Researcher: A phenylalanine sits on a helix beside an asparagine-rich loop in our target, the ATP-dependent Clp protease adaptor ClpS from Phycisphaerae. What suits a site like that?

The target sequence is: MSQATQTAPETATETVVAPKPMRAGPMGPWAVIVHNDNINTFDFVIRCLREIARLEMNMAVTKTNEIHHEGASQVTHTHREHAELICERLQGRGLTVTVEPA

The starting minibinder is: GAFFNGPNGQLVPIPDDDGRLDAFALVNRPPDQPPRMRLYPADPDREPPLDNYEEVDMADFPDLPPPPDSYEDTRRQAARIFRLFRERRRR

Folding the sequences together gives this model.
Amino acid sequence: MSQATQTAPETATETVVAPKPMRAGPMGPWAVIVHNDNINTFDFVIRCLREIARLEMNMAVTKTNEIHHEGASQVTHTHREHAELICERLQGRGLTVTVEPA
Amino acid sequence: GAFFNGPNGQLVPIPDDDGRLDAFALVNRPPDQPPRMRLYPADPDREPPLDNYEEVDMADFPDLPPPPDSYEDTRRQAARIFRLFRERRRR
């Protein structure tokens, strides 16, 4: 549940940080996160990211390298239904993928 | 780690002089064999095409030192080999 005593409003906590406060509304952007595995090859992951997440080659290589070295990477973000679709398609290719609010 | 053709694989980005991605290499270092490398250009519409790669036998480049253990030295060597491969292909 929410933190005790932390009664921050539904809007972003402080308007002083940025003039774009709406980050995590119910329909806000959702992150697609790919996790490292010991099964899929680098070139296969790169291809999946290009075909399904529609990344350009340089970004697909960068994200694949992040997954390998950091254990996971946010490969894209979008509205919830689209993020869930991307996640399902990547999972169907055998990748380990989650969706979280951005 | 995962995402490679076996436990000895590395994904090695090859930037150009401006820091943009020029190519990447998949390097495999089996313990009892010479390292093997596959080179992919970063531009899928140039040669070789997107799903193609060039298999590099490092014995074909005897003037280069053997690939070292460090990731950074591997990246430098892959970049040198990619430039030589690009020049050998002529265009």
């Amino acid at each position: 549940m929410s933190q005790a005593t932390q009664t921050a409003p539904e809007t972003a906590t402080e308007t002083v940080v940025a003039p774009k406060p709406m980050r995590a509304g119910p329909m806000g952007p959702w992150a697609v996160i790919v996790h490292n595995d010991n099964i899929n090859t680098f070139d296969f992951v790169i291809r999946c990211l290009r075909e399904i997440a529609r990344l350009e080659m340089n970004m697909a290589v960068t994200k694949t390298n992040e997954i390998h070295h950091e254990g996971a990477s946010q490969v894209t973000h979008t509205h919830r239904e689209h993020a869930e679709l991307i996640c399902e398609r990547l999972q169907g290719r055998g990748l380990t993928v989650t969706v979280e609010p951005a | 780690g995962a995402f490679f053709n076996g436990p000895n694989g590395q994904l090695v980005p090859i930037p150009d002089d401006d820091g943009r991605l020029d190519a990447f290499a998949l390097v495999n270092r089996p313990p009892d064999q010479p390292p093997r490398m596959r080179l992919y250009p970063a531009d899928p519409d140039r040669e070789p095409p997107l799903d193609n790669y060039e298999e590099v036998d490092m014995a074909d480049f005897p003037d280069l030192p053997p690939p070292p253990d460090s990731y950074e030295d591997t990246r430098r060597q892959a970049a040198r080999i990619f430039r030589l491969f690009r020049e050998r292909r002529r265009r």

Modeller: Every structure and binding effect here is computed, and none has been measured. Each mutant is compared with the parent, meaning the best design so far, and all mutations are in the binder.

Researcher: What does the loop mutation N5S do?

Modeller: The starting design has no reliable placement on the target, so N5's contacts are unknown. The mutant ranks about the same and is not kept. Its placement is also uncertain.

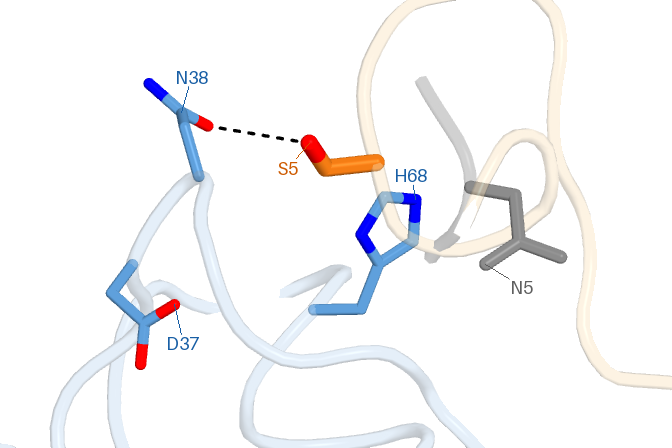
N5S near target D37, N38 and H68 in blue, with the old side chain gray, the new one orange and the old binder laid onto the new pose. Each close-up shows one of several predicted models, with close polar atoms joined by dashes; the text goes by what most predictions agree on, which may be fewer bonds.

Researcher: And G1Q at the N-terminus with L11M in the first strand?

Modeller: Neither original residue has contacts we can trust. The pair is predicted to weaken binding. The pose stays unresolved, so neither mutation can be singled out.

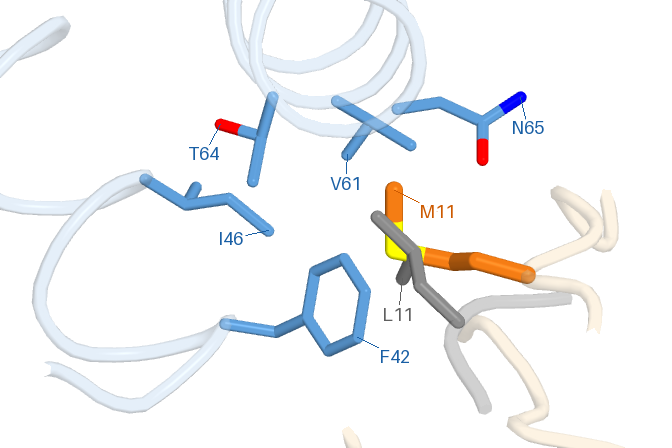
L11M with target F42, I46, V61, T64 and N65.

Researcher: What about D73E, in the binder's helix?

Modeller: D73's partners are likewise unknown. This mutant ranks higher and becomes the parent. The complex now has a credible pose, but E73, one methylene longer with the same charge, makes no consistent target contact, so contacts don't explain the gain.

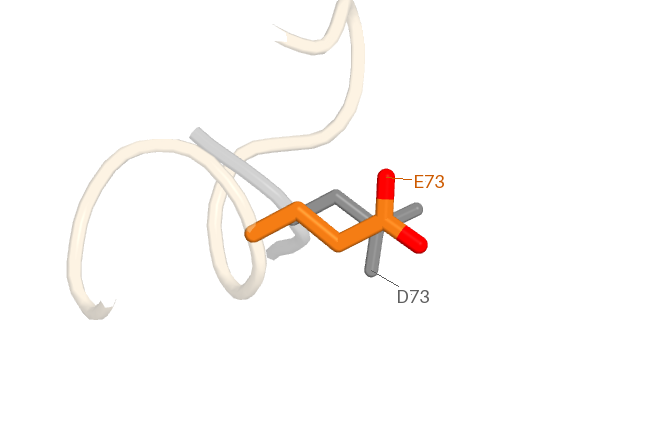
D73E, with no target residue close enough to draw.

Researcher: How does F3T fare on that parent?

Modeller: Binder F3, in a loop, nestles among target N36, D37, N40, F42, V45 and I67. The predicted effect is negative. The pose becomes uncertain, probably because small, polar threonine cannot fill the space the ring occupies.

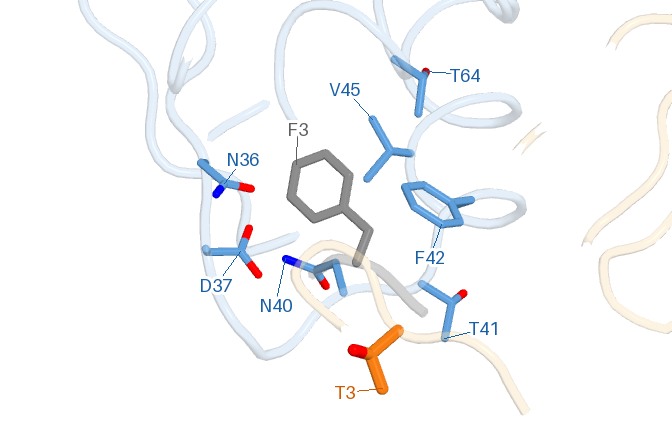
F3T among target N36, D37, N40, F42 and V45.

Researcher: And F3L?

Modeller: It replaces the same ring in the same pocket, and it ranks lower. No dependable pose remains. Leucine is hydrophobic too, which suggests that the ring's size and flat shape matter.

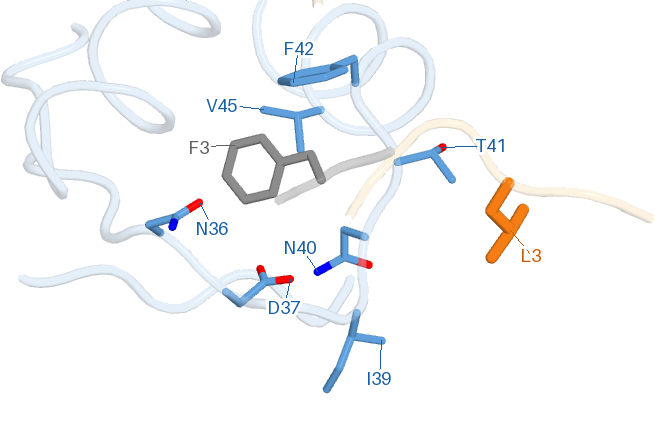
F3L laid onto the parent's pose, near target N36, D37, F42 and V45.

Researcher: What happens with P13I and A42G together?

Modeller: Binder P13, in the first strand, grazes target V61 and N65, while loop residue A42 brushes target M57. The modelled interface deteriorates sharply, leaving no clear pose. Losing a proline and gaining a glycine could both loosen the backbone, but their effects aren't separated.

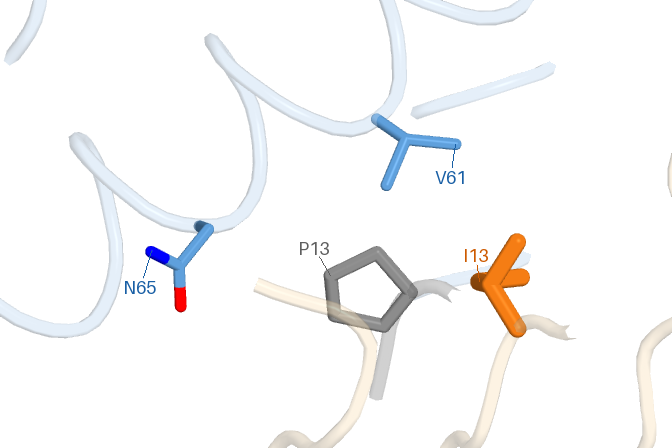
P13I beside target V61 and N65.

Researcher: And Y40I, in the third strand?

Modeller: Binder Y40 hydrogen-bonds to target D43. The mutation is predicted to weaken binding greatly. The mutant can't be placed reliably, perhaps because isoleucine has no hydroxyl to offer that carboxylate.

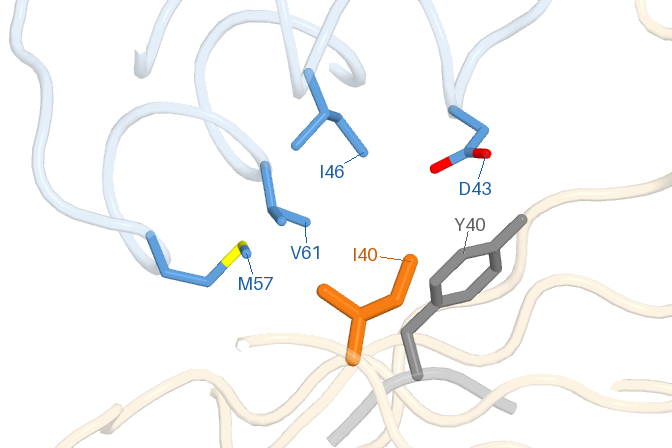
Y40I with target D43, I46, M57 and V61.

Researcher: What does A2N do in the N-terminal loop?

Modeller: The backbone of binder A2 hydrogen-bonds to target N38. The mutant ranks far lower and has no settled pose. Asparagine could make the same backbone bond, so its larger, polar side chain may crowd or reshape the loop.

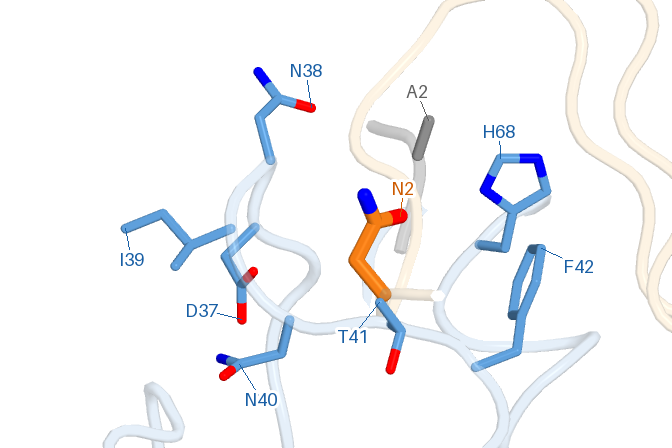
A2N laid onto the parent's pose, near target D37, N38 and H68.

Researcher: Suppose F3H is combined with Y40N?

Modeller: Those replace the ring lying against target F42 and the hydroxyl bonded to target D43. The predicted effect is strongly negative, and the pose is unresolved. Histidine may be too polar for the pocket and asparagine too short to reach D43; either or both could be responsible.

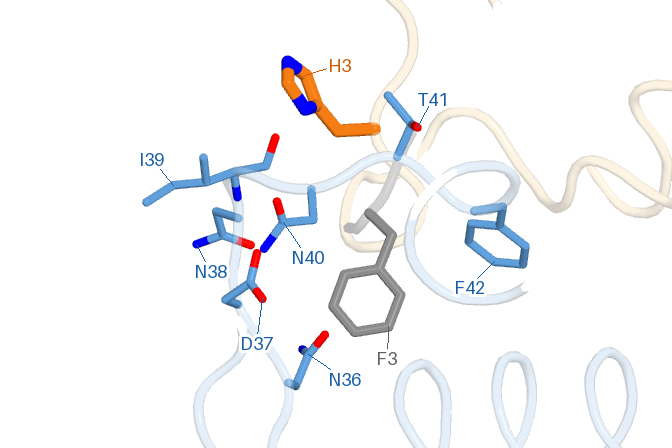
F3H beside the target stretch from N36 to F42.

Researcher: What about P15R with L26I?

Modeller: Binder P15, in the first strand, has no regular target partner, and L26, in the second, rests against target F42 and D43. The modelled interface improves greatly, and both mutations join the parent. R15 hydrogen-bonds to target N58, while I26 keeps leucine's partners. Arginine's reach may help, as may isoleucine's preference for strands, but the credit belongs to the pair.

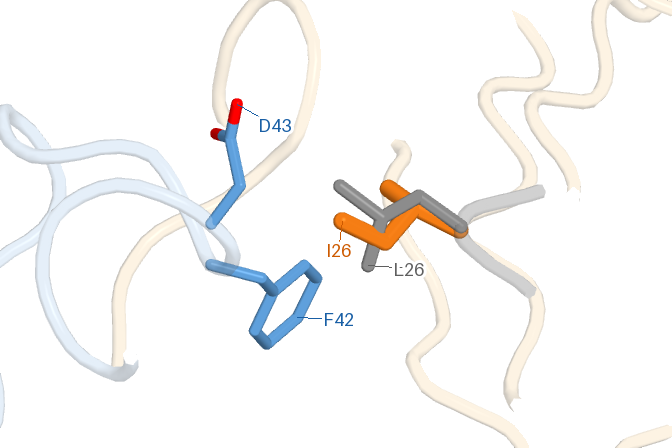
L26I against target F42 and D43.

Researcher: And F3Y together with the reversion R15P?

Modeller: In this parent, binder F3 contacts target F42 and R15 bonds to target N58. The mutant ranks far lower. Y3 only skims target T41, and P15 loses the bond. The added hydroxyl may keep the ring out of its pocket, though the reversion could also account for the drop.

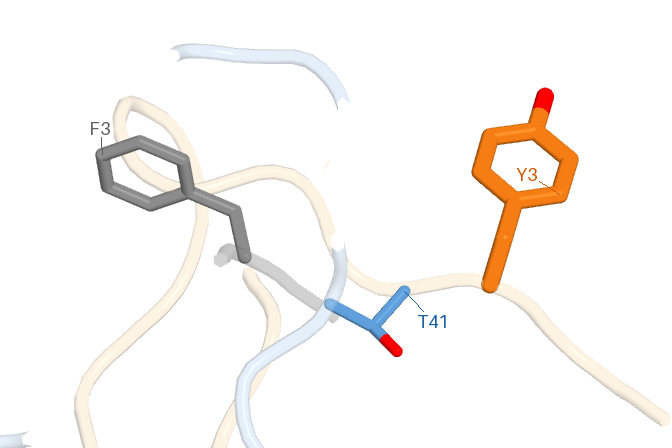
F3Y near target T41, with the old binder laid onto the new pose.

Researcher: How does L11Q compare?

Modeller: Binder L11 lies against target F42, I46, V61, T64 and N65, and its backbone hydrogen-bonds to N65. Glutamine is predicted to weaken binding severely. No trustworthy pose remains, plausibly because a polar amide is costly to bury in this largely hydrophobic patch.

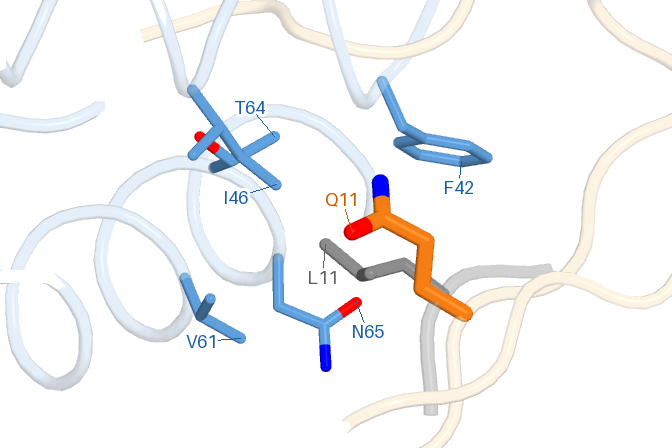
L11Q laid onto the parent's pose, among target F42, I46, V61, T64 and N65.

Researcher: What about Y71A in the helix?

Modeller: Binder Y71 hydrogen-bonds to target N65 and leans on H69. The modelled interface deteriorates. Alanine holds neither partner, and a new salt bridge from binder D51 to target R47 apparently doesn't compensate.

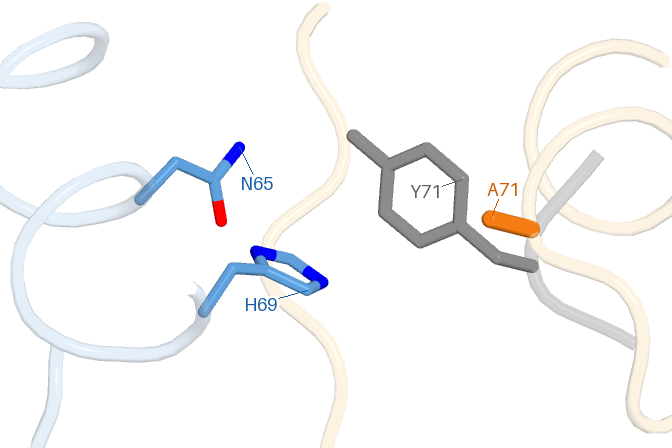
Y71A with target N65 and H69.

Researcher: And N5E?

Modeller: Binder N5 makes only glancing contact with target T41 here. The ranking is essentially unchanged, so the parent stays. E5 sits more fully against T41, seemingly without net benefit.

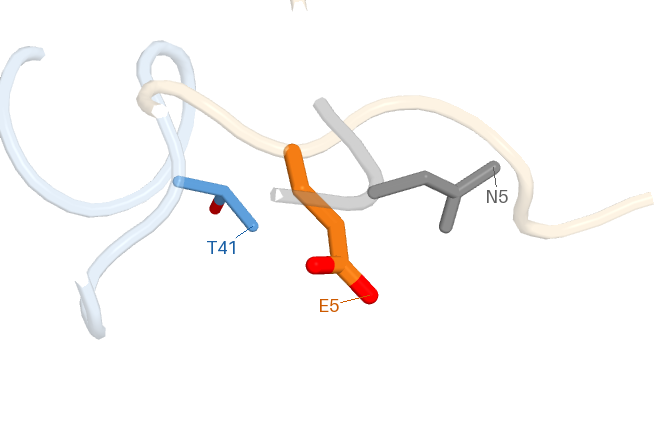
N5E beside target T41.

Researcher: What does the loop mutation P48I do?

Modeller: Binder P48 just reaches target R50. The mutation is predicted to strengthen binding and is carried forward. I48 settles against target M57, while binder F24 loses its contact with that methionine. The branched hydrophobic side chain probably covers M57 well enough to make the exchange worthwhile.

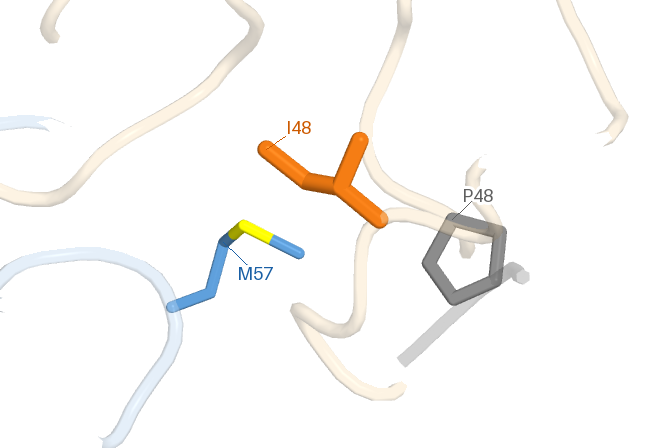
P48I beside target M57.

Researcher: How about N5S on this parent, with F61Y?

Modeller: Binder N5 now touches target T41 and F42 and hydrogen-bonds to F42's backbone, while binder F61, in a loop, has no persistent target contact. The predicted effect is about neutral, and neither mutation is kept. S5 retains only the packing against F42, and Y61 gains no partner. That suggests N5's hydrogen bond is dispensable, unless Y61 masks its loss.

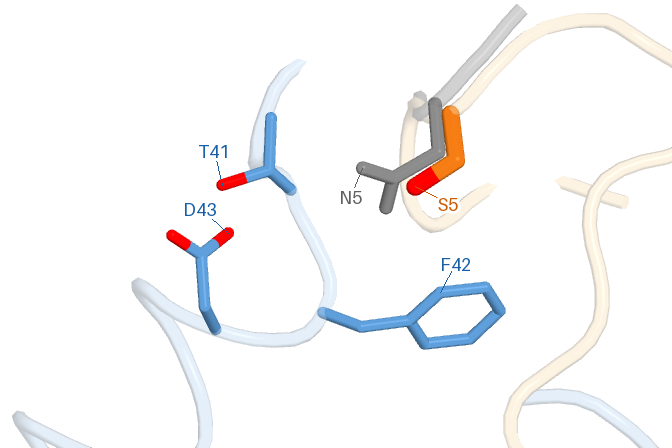
N5S with target T41, F42 and D43.

Researcher: And Y71N?

Modeller: The tyrosine still bonds to target N65 and rests on H69. The mutant ranks lower. N71 engages neither, and elsewhere binder F4 loses its backbone bond to target N40 and binder L21 its contact with target N58. Taken with Y71A, this suggests the position needs tyrosine's reach and ring, beyond polarity alone.

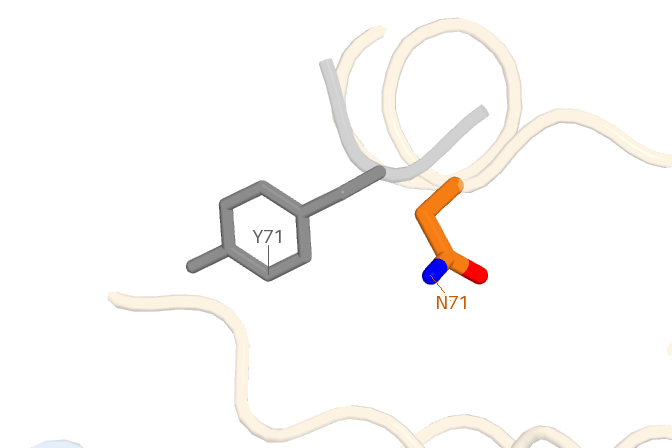
Y71N, with the old binder laid onto the new pose and no target residue close enough to draw.

Researcher: Which design comes out best overall?

Modeller: The one carrying D73E, P15R, L26I and P48I. It ranks far higher than the start, and its interface is predicted with confidence.

Its sequence is: GAFFNGPNGQLVPIRDDDGRLDAFAIVNRPPDQPPRMRLYPADPDREIPLDNYEEVDMADFPDLPPPPDSYEETRRQAARIFRLFRERRRR

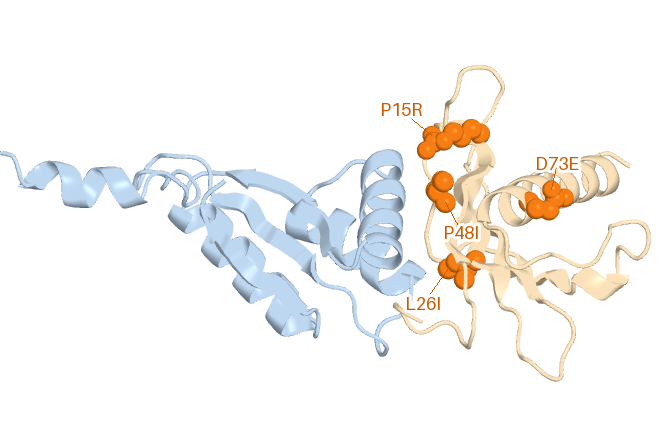
The final complex, with the target pale blue, the binder pale orange and the side chains changed from the start as orange spheres.

Researcher: So what does this target want from a binder?

Modeller: The predictions favor hydrophobic packing around target F42. Binder position 3 does best with phenylalanine, fitted between F42, V45, I67 and the N36 loop, and position 11 with leucine, against F42, I46 and V61. The backbones of binder F3 and F4 hydrogen-bond to that target loop, and a hydrophobic I48 covers target M57.

Around this core, they favor long side chains that can hydrogen-bond: binder Y40 to target D43, and Y71 to target N65 beside H69. Binder R15, reaching target N58, and I26, against target F42 and D43, are supported as a pair. E73 is favored for no evident reason, and position 5 appears tolerant.

They argue against shrinking F3, making L11 polar, putting asparagine at position 2, or trading either of those tyrosines for a shorter side chain.